Reshaping a helical minibinder against SRP19

The target is the signal recognition particle 19 kDa protein (SRP19) from a Candidatus Bathyarchaeota archaeon. It belongs to the particle that directs newly made proteins to membranes.

Target sequence: MDKGLAQVRRRDKIIIWPVYVDSSKTRREGRRIPLRIGVNSPRLSELIEAAERLGLEPEPNPEAAHPRTWWNKTGYILVKGKEAKSKILIGLASKIREIRLSREAPLKKKMDKGR

The starting binder has 94 residues and two helices: QDEDLEEIRMLRQQIRRYERRLIRTQRFLRKIERRLREAKRRKEEGSSKEIKEEIEELEIIVEYFRRRARKLEEEIRELREELREVEEKAKEEQ

Predicted structure:
């Protein structure tokens, strides 16, 4: 077994559905991280932006629906799976929270950065 | 010589790879643009908070795919220019 030679990790992509980080859903409904770490009703666009800022090279599929909710085309993103999946999900949730906060007070942050 | 020919082969392969990505991106863009037009039509029949939010999200996704397609087109153009330069270099060395 040559896991170090499994060098052909070009197919080593992870599917990330918005529900995975959604604090408005139960774990039975698909949430994959603790409730307090999740974000309320994350959108595909937020997931894409968060993944880009984290350098995960997202590949979005906006026409996909999770099998459990086949009637709802939430879409998903594929990201490179260099880190543990749980760590990636936590990072995405944190970044989405950052993005939402920056949209609430954009001018104030620029003045504080001057230090 | 052999270095130039290998470079040409690699550039052509990369161009084909990016062209496939562009086609996929354009296909998704057309589908999302259709969803946006349909959502706007439904809004005319009876506006709601939910339909307005759907339209806003779809507009963001459309712009994302438009930007991605433009970036891919630029990258393909650059690769084709590089390919022409290497092809000219290989021809001059003969």
């Amino acid at each position: 077994m040559d896991k170090g030679l499994a060098q052909v990790r070009r197919r080593d992509k992870i599917i990330i559905w918005p529900v995975y980080v959604d604090s408005s859903k139960t774990r039975r409904e698909g949430r994959r991280i603790p409730l307090r770490i999740g974000v309320n009703s994350p959108r595909l666009s937020e997931l894409i932006e968060a993944a880009e800022r984290l350098g995960l090279e997202p590949e979005p599929n906006p026409e996909a629906a999770h099998p459990r909710t086949w009637w709802n085309k939430t879409g998903y993103i594929l990201v490179k799976g260099k880190e543990a999946k749980s760590k990636i999900l936590i990072g995405l949730a944190s970044k989405i929270r950052e993005i939402r906060l920056s949209r609430e007070a954009p001018l104030k942050k620029k003045m504080d950065k001057g230090r | 010589q052999d270095e130039d020919l290998e470079e040409i082969r690699m550039l052509r392969q990369q161009i084909r790879r990016y062209e496939r990505r562009l086609i996929r991106t354009q296909r998704f863009l057309r589908k999302i643009e259709r969803r946006l037009r349909e959502a706007k039509r439904r809004k005319e029949e009876g506006s709601s908070k939910e339909i307005k939010e759907e339209i806003e999200e779809l507009e963001i996704i459309v712009e994302y795919f438009r930007r991605r397609a433009r970036k891919l087109e630029e990258e393909i153009r650059e690769l084709r220019e590089e390919l022409r330069e290497v092809e000219e270099k290989a021809k001059e060395e003969q």

The site on the target combines helical residues L44, S45, I48 and E52, strand residues P60 and N61, and loop residues R43, P58, P62, E63 and K73. Each trial makes one or more replacements in the baseline, the best design so far. However plausible they look, all structures and binding effects here are computed, not measured.

Predicted affinity for the E6->R variant goes up. Position 6, early in the binder's first helix, has no stable contact with the target as either glutamate or arginine, so the contacts don't explain the gain. R6 joins the baseline.

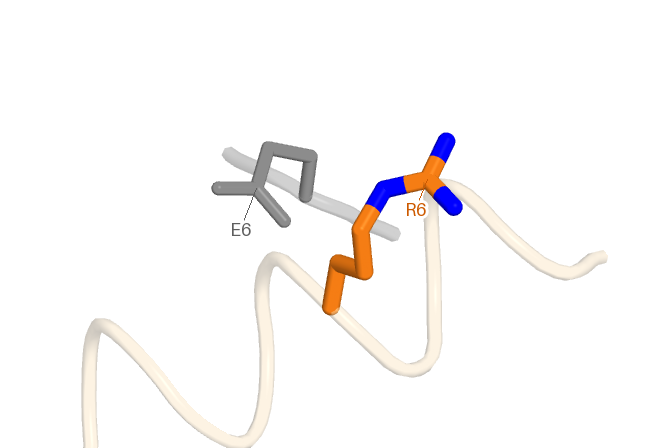
E6->R, with no target residue near enough to draw; close-ups show old side chains in gray, new ones in orange and target residues in blue. Here and below, any dashes link polar atoms that lie close in one sampled model; the text counts only contacts that most of the models share.

Following F65->D, the target is expected to be bound far more weakly than by the baseline. F65, on the second helix, rests against the target's P60 and P62, and with aspartate the model finds no convincing bound arrangement. Proline rings make good partners for an aromatic face, and a small, charged side chain probably cannot stand in. F65 stays.

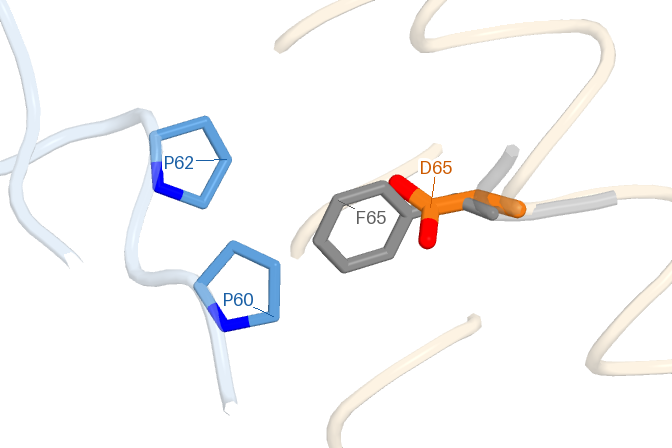
F65->D laid onto the earlier design's pose, beside target P60 and P62.

After Q13->E, predicted affinity is essentially unchanged. Neither side chain at this first-helix position engages the target, which fits the lack of effect. The baseline keeps Q13.

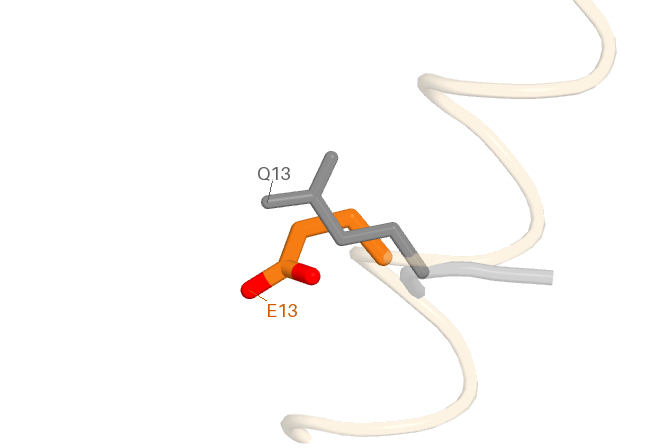
Q13->E, with no target residue close enough to show.

Carrying R68->F, the binder is predicted to bind far worse than the baseline. R68, on the second helix, only grazes target P58, E59 and P60, yet the variant has no reliable pose. Such light contact hardly explains the loss, though a flexible, positive side chain may suit this acidic neighborhood better than a rigid ring. The replacement is dropped.

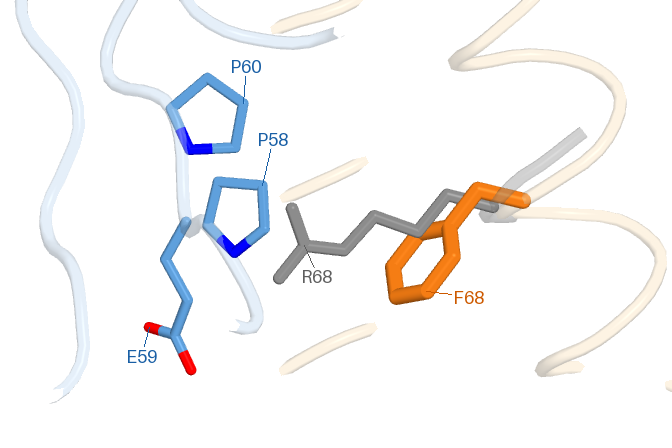
R68->F laid onto the earlier design's pose, near target P58, E59 and P60.

When Y64->I is introduced into the baseline, modelled binding declines. The second-helix tyrosine spans target I48 and P60, whereas isoleucine meets I48 and E49, and the binder shifts. Its I61 picks up target S45 and I48, and its R68 pairs with E52, but F28 loses target N61 and E63, and K31 loses E63. The shorter side chain seems unable to bridge the target's helix and strand, and Y64 stays.

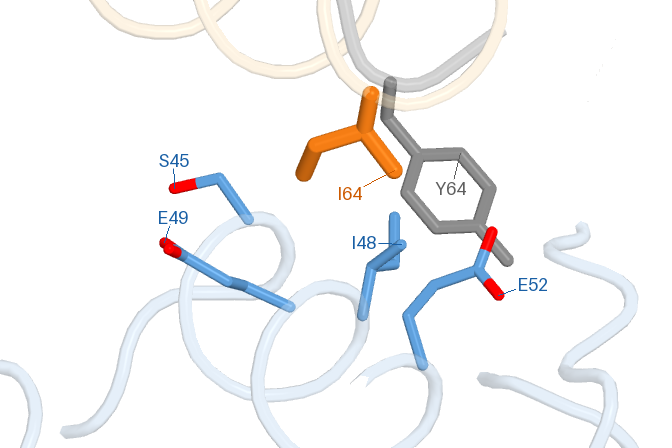
Y64->I with the old binder laid onto the new pose, alongside target S45, I48, E49 and E52.

Next comes R24->E/R35->M/E53->Y, which is predicted to bind far more loosely than the baseline. On the first helix, R24 brushes target E59, while R35 hydrogen-bonds to the backbone of P62 and forms a salt bridge with E63. On the second, E53 pairs with target R43. The variant has no credible pose. Losing both charge pairs is a likely cause, but the blame cannot be divided, and all three replacements are discarded.

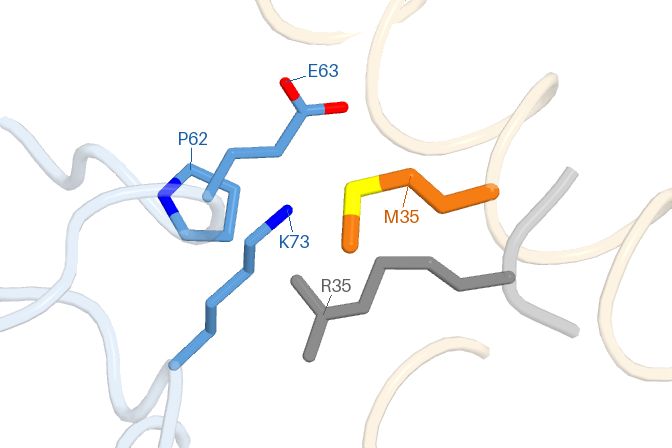
R35->M with target P62, E63 and K73.

Predicted affinity for the K31->R/E53->D variant goes down. Binder position 31 leans on target E63 as either lysine or arginine, but D53 scarcely reaches R43, where E53 made a salt bridge. Aspartate is one carbon shorter, so lost reach is the likelier explanation, though neither change is tested alone. Neither is kept.

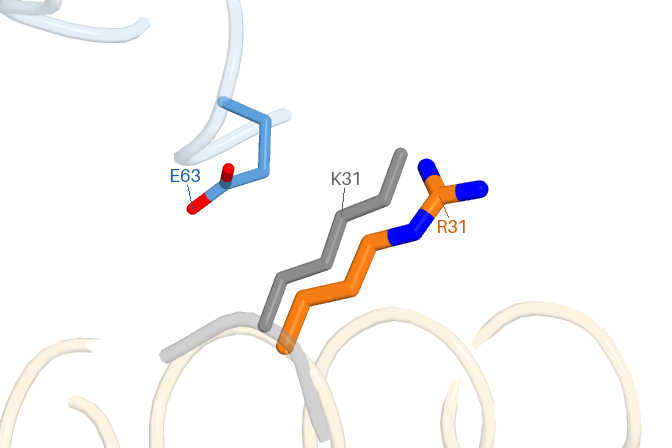
K31->R next to target E63.

Following Y64->I/F65->W/R68->V, binding is expected to be far weaker than the baseline's. All three original side chains lie along the target's P58 to P62 stretch, and no dependable pose survives their replacement. Y64->I is already unfavorable alone, and a bulkier ring at 65 or a short side chain at 68 may add to the damage. The baseline stands.

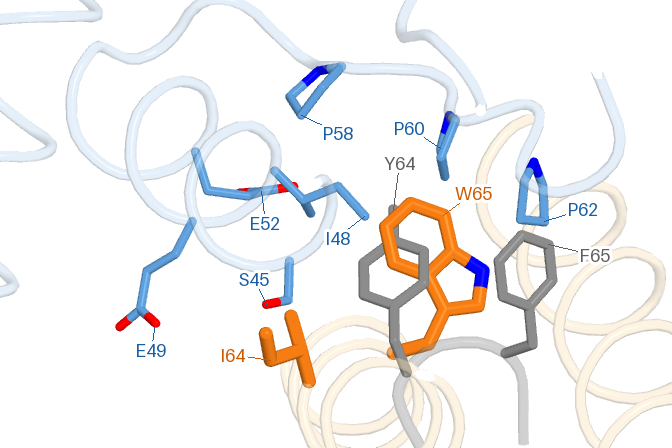
Y64->I/F65->W amid target S45, I48, E49, E52, P58, P60 and P62.

With M10->E/K91->R, predicted affinity improves. Position 10 on the first helix and position 91 near the end of the second make no lasting contact with the target, before or after. The interface offers no explanation, and neither replacement can claim the credit alone. Both enter the baseline.

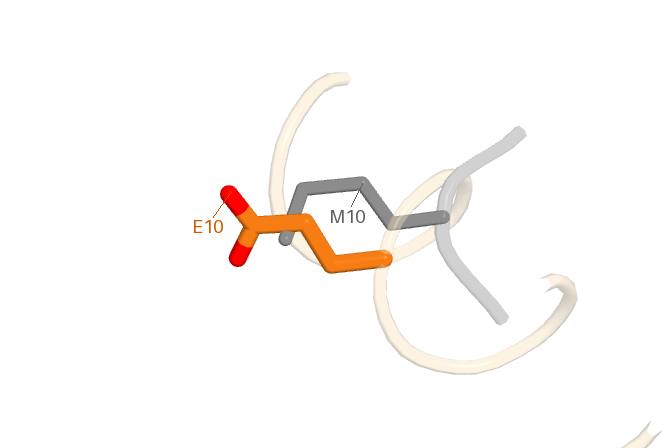
M10->E, with no target residue within drawing range.

Carrying I32->T, the binder is computed to bind far worse than the baseline. I32, on the first helix, sits against target P62, which the smaller, more polar threonine only skims. A new salt bridge between binder R67 and target E52 does not make up the difference. Close nonpolar contact with this proline appears to matter, and I32 stays.

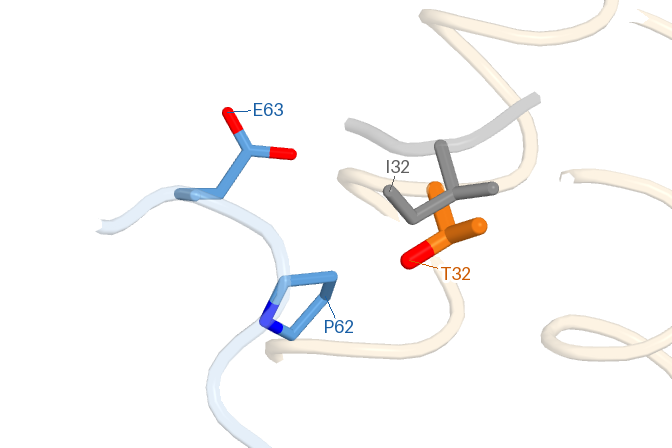
I32->T beside target P62 and E63.

When I32->K/R35->D/Y64->F goes into the baseline, predicted binding falls sharply. K32 still touches target P62 and adds a salt bridge to E63, but D35 gives up the arginine's bonds and sets a negative charge beside that same glutamate. F64 keeps target I48 and P60 and also touches E52. The binder shifts, with R67 pairing with target E52, R68 bonding to the P58 backbone, and I61 leaving L44. Repulsion at 35 is a plausible culprit, though it isn't isolated, and the set is dropped.

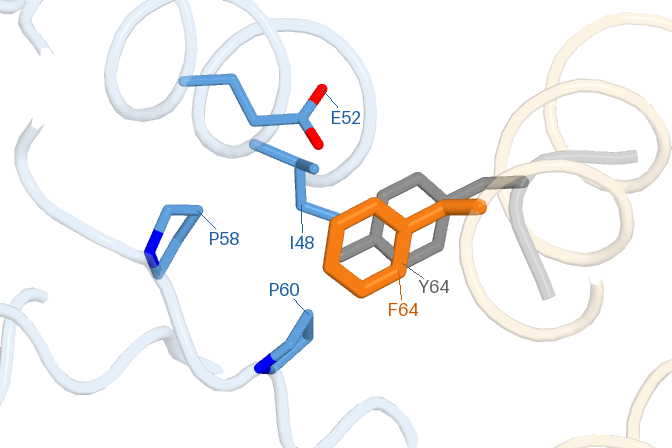
Y64->F with target I48, E52, P58 and P60.

E53->Y/I61->F is predicted to be much looser than the baseline. In this baseline's model, E53 only just meets target R43, while I61, on the same helix, nestles against L44. The variant yields no trustworthy pose. Two large rings may crowd this end of the site, although either could be responsible. Neither is retained.

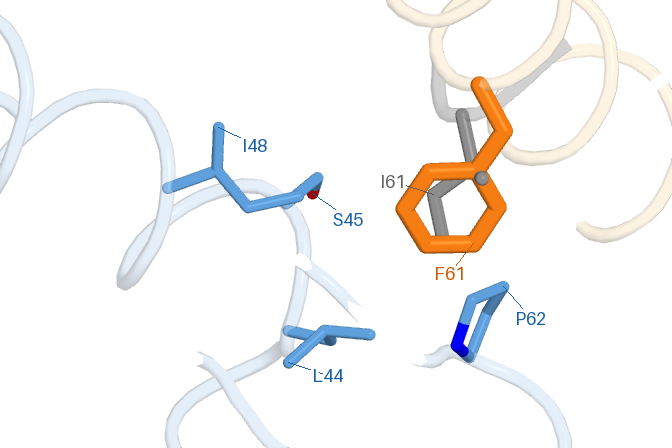
I61->F among target L44, S45, I48 and P62.

Predicted affinity for the R34->E/R35->K/K49->R variant drops steeply. Binder positions 34 and 49 have no steady contacts in the baseline, whereas R35 holds both the target's P62 backbone and E63. The model cannot place this variant with confidence. Lysine keeps the charge but lacks arginine's broad hydrogen-bonding head, which may be the trouble, though E34 also adds negative charge next door. The baseline is unchanged.

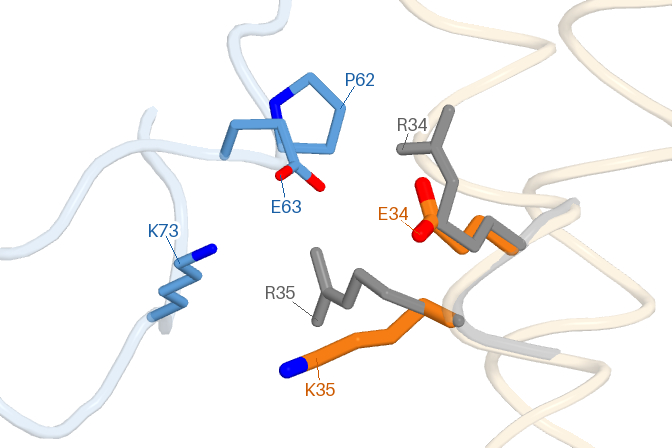
R34->E/R35->K laid onto the earlier design's pose, near target P62, E63 and K73.

Following Q13->E/R27->Y/I60->A, the target is expected to be bound better than by the baseline. First-helix positions 13 and 27 make no stable contact either way. On the second helix, alanine only lightly touches target S45, where I60 was packed, and binder R67 gains a salt bridge to target E52. Less bulk beside the serine may help, but that bridge also appears in unfavorable variants, and the cause is unsettled. Q13->E was neutral alone, which points tentatively to the other two. All three are carried forward.

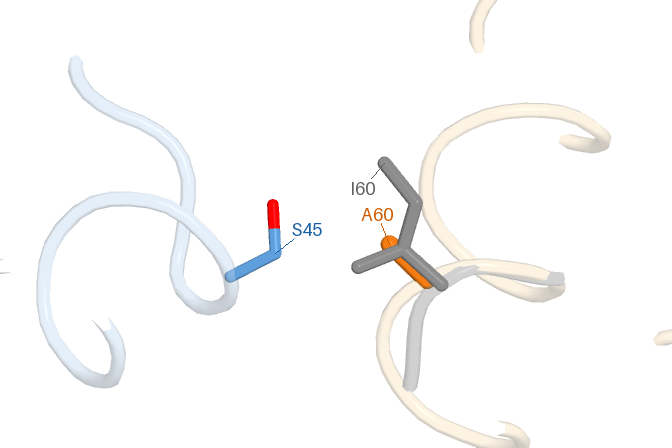
I60->A beside target S45.

After K49->R, predicted affinity stays about level. Both side chains are positive and neither holds on to the target, so K49 remains. The result also suggests this replacement was not behind the loss with R34->E/R35->K/K49->R.

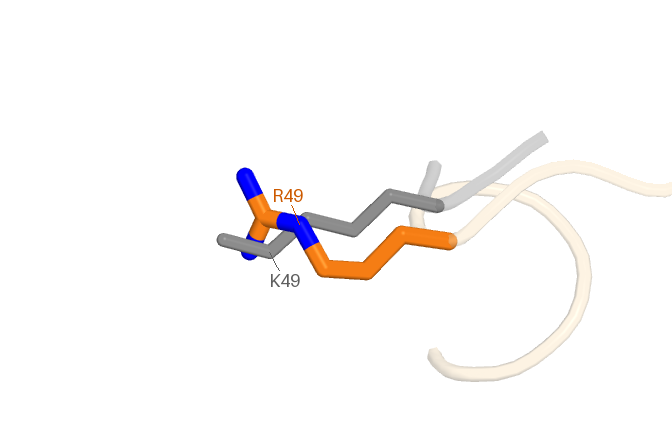
K49->R, with no target residue near enough to appear.

Carrying R17->E/K52->E/Y64->I, the binder is modelled as binding worse than the baseline. Binder positions 17 and 52 stay clear of the target. Y64 covers target I48, E52 and P60, while I64 again meets I48 and E49, and the pose moves. Binder F28 slides from target N61, P62 and E63 to E59 and P60, and I61 gains I48. This echoes Y64->I alone, though the charge reversals may contribute. None is kept.

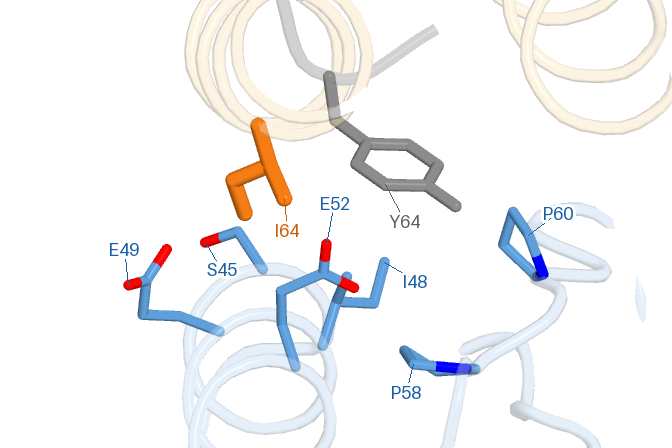
Y64->I with target S45, I48, E49, E52, P58 and P60.

The best design overall carries E6->R/M10->E/Q13->E/R27->Y/I60->A/K91->R. It is predicted to bind far better than the start, with a confidently modelled interface: QDEDLREIRELREQIRRYERRLIRTQYFLRKIERRLREAKRRKEEGSSKEIKEEIEELEAIVEYFRRRARKLEEEIRELREELREVEEKAREEQ

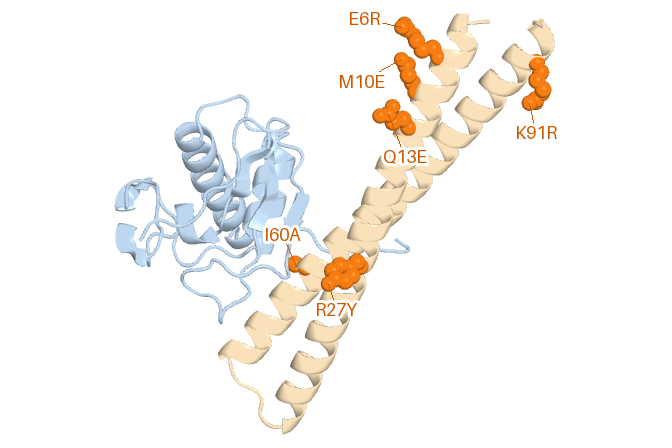
The final complex, with the target in pale blue, the binder in pale orange and side chains that differ from the start as orange spheres.

For this target, the predictions favor nonpolar cover over the prolines and the neighboring helix. That means an aromatic F65 on target P60 and P62, a hydrophobic I32 on P62, and Y64 spanning I48, E52 and P60. F28 on target N61 to E63 and I61 on L44 complete the patch, while alanine suffices at binder position 60.

Around that patch, they favor long side chains of complementary charge: R35 and K31 toward target E63, E53 toward R43, and R67 toward E52. Binder E57, never varied, hydrogen-bonds to S45 and the backbone of L44 and S45. The changes to avoid are aspartate at 65, threonine at 32, isoleucine at 64 and phenylalanine at 68. Replacing R35, E53 or I61 also looks risky, though that evidence comes only from combined changes. The predicted gains leave the main contacts intact and come mostly with replacements outside the interface, for reasons the contacts do not reveal.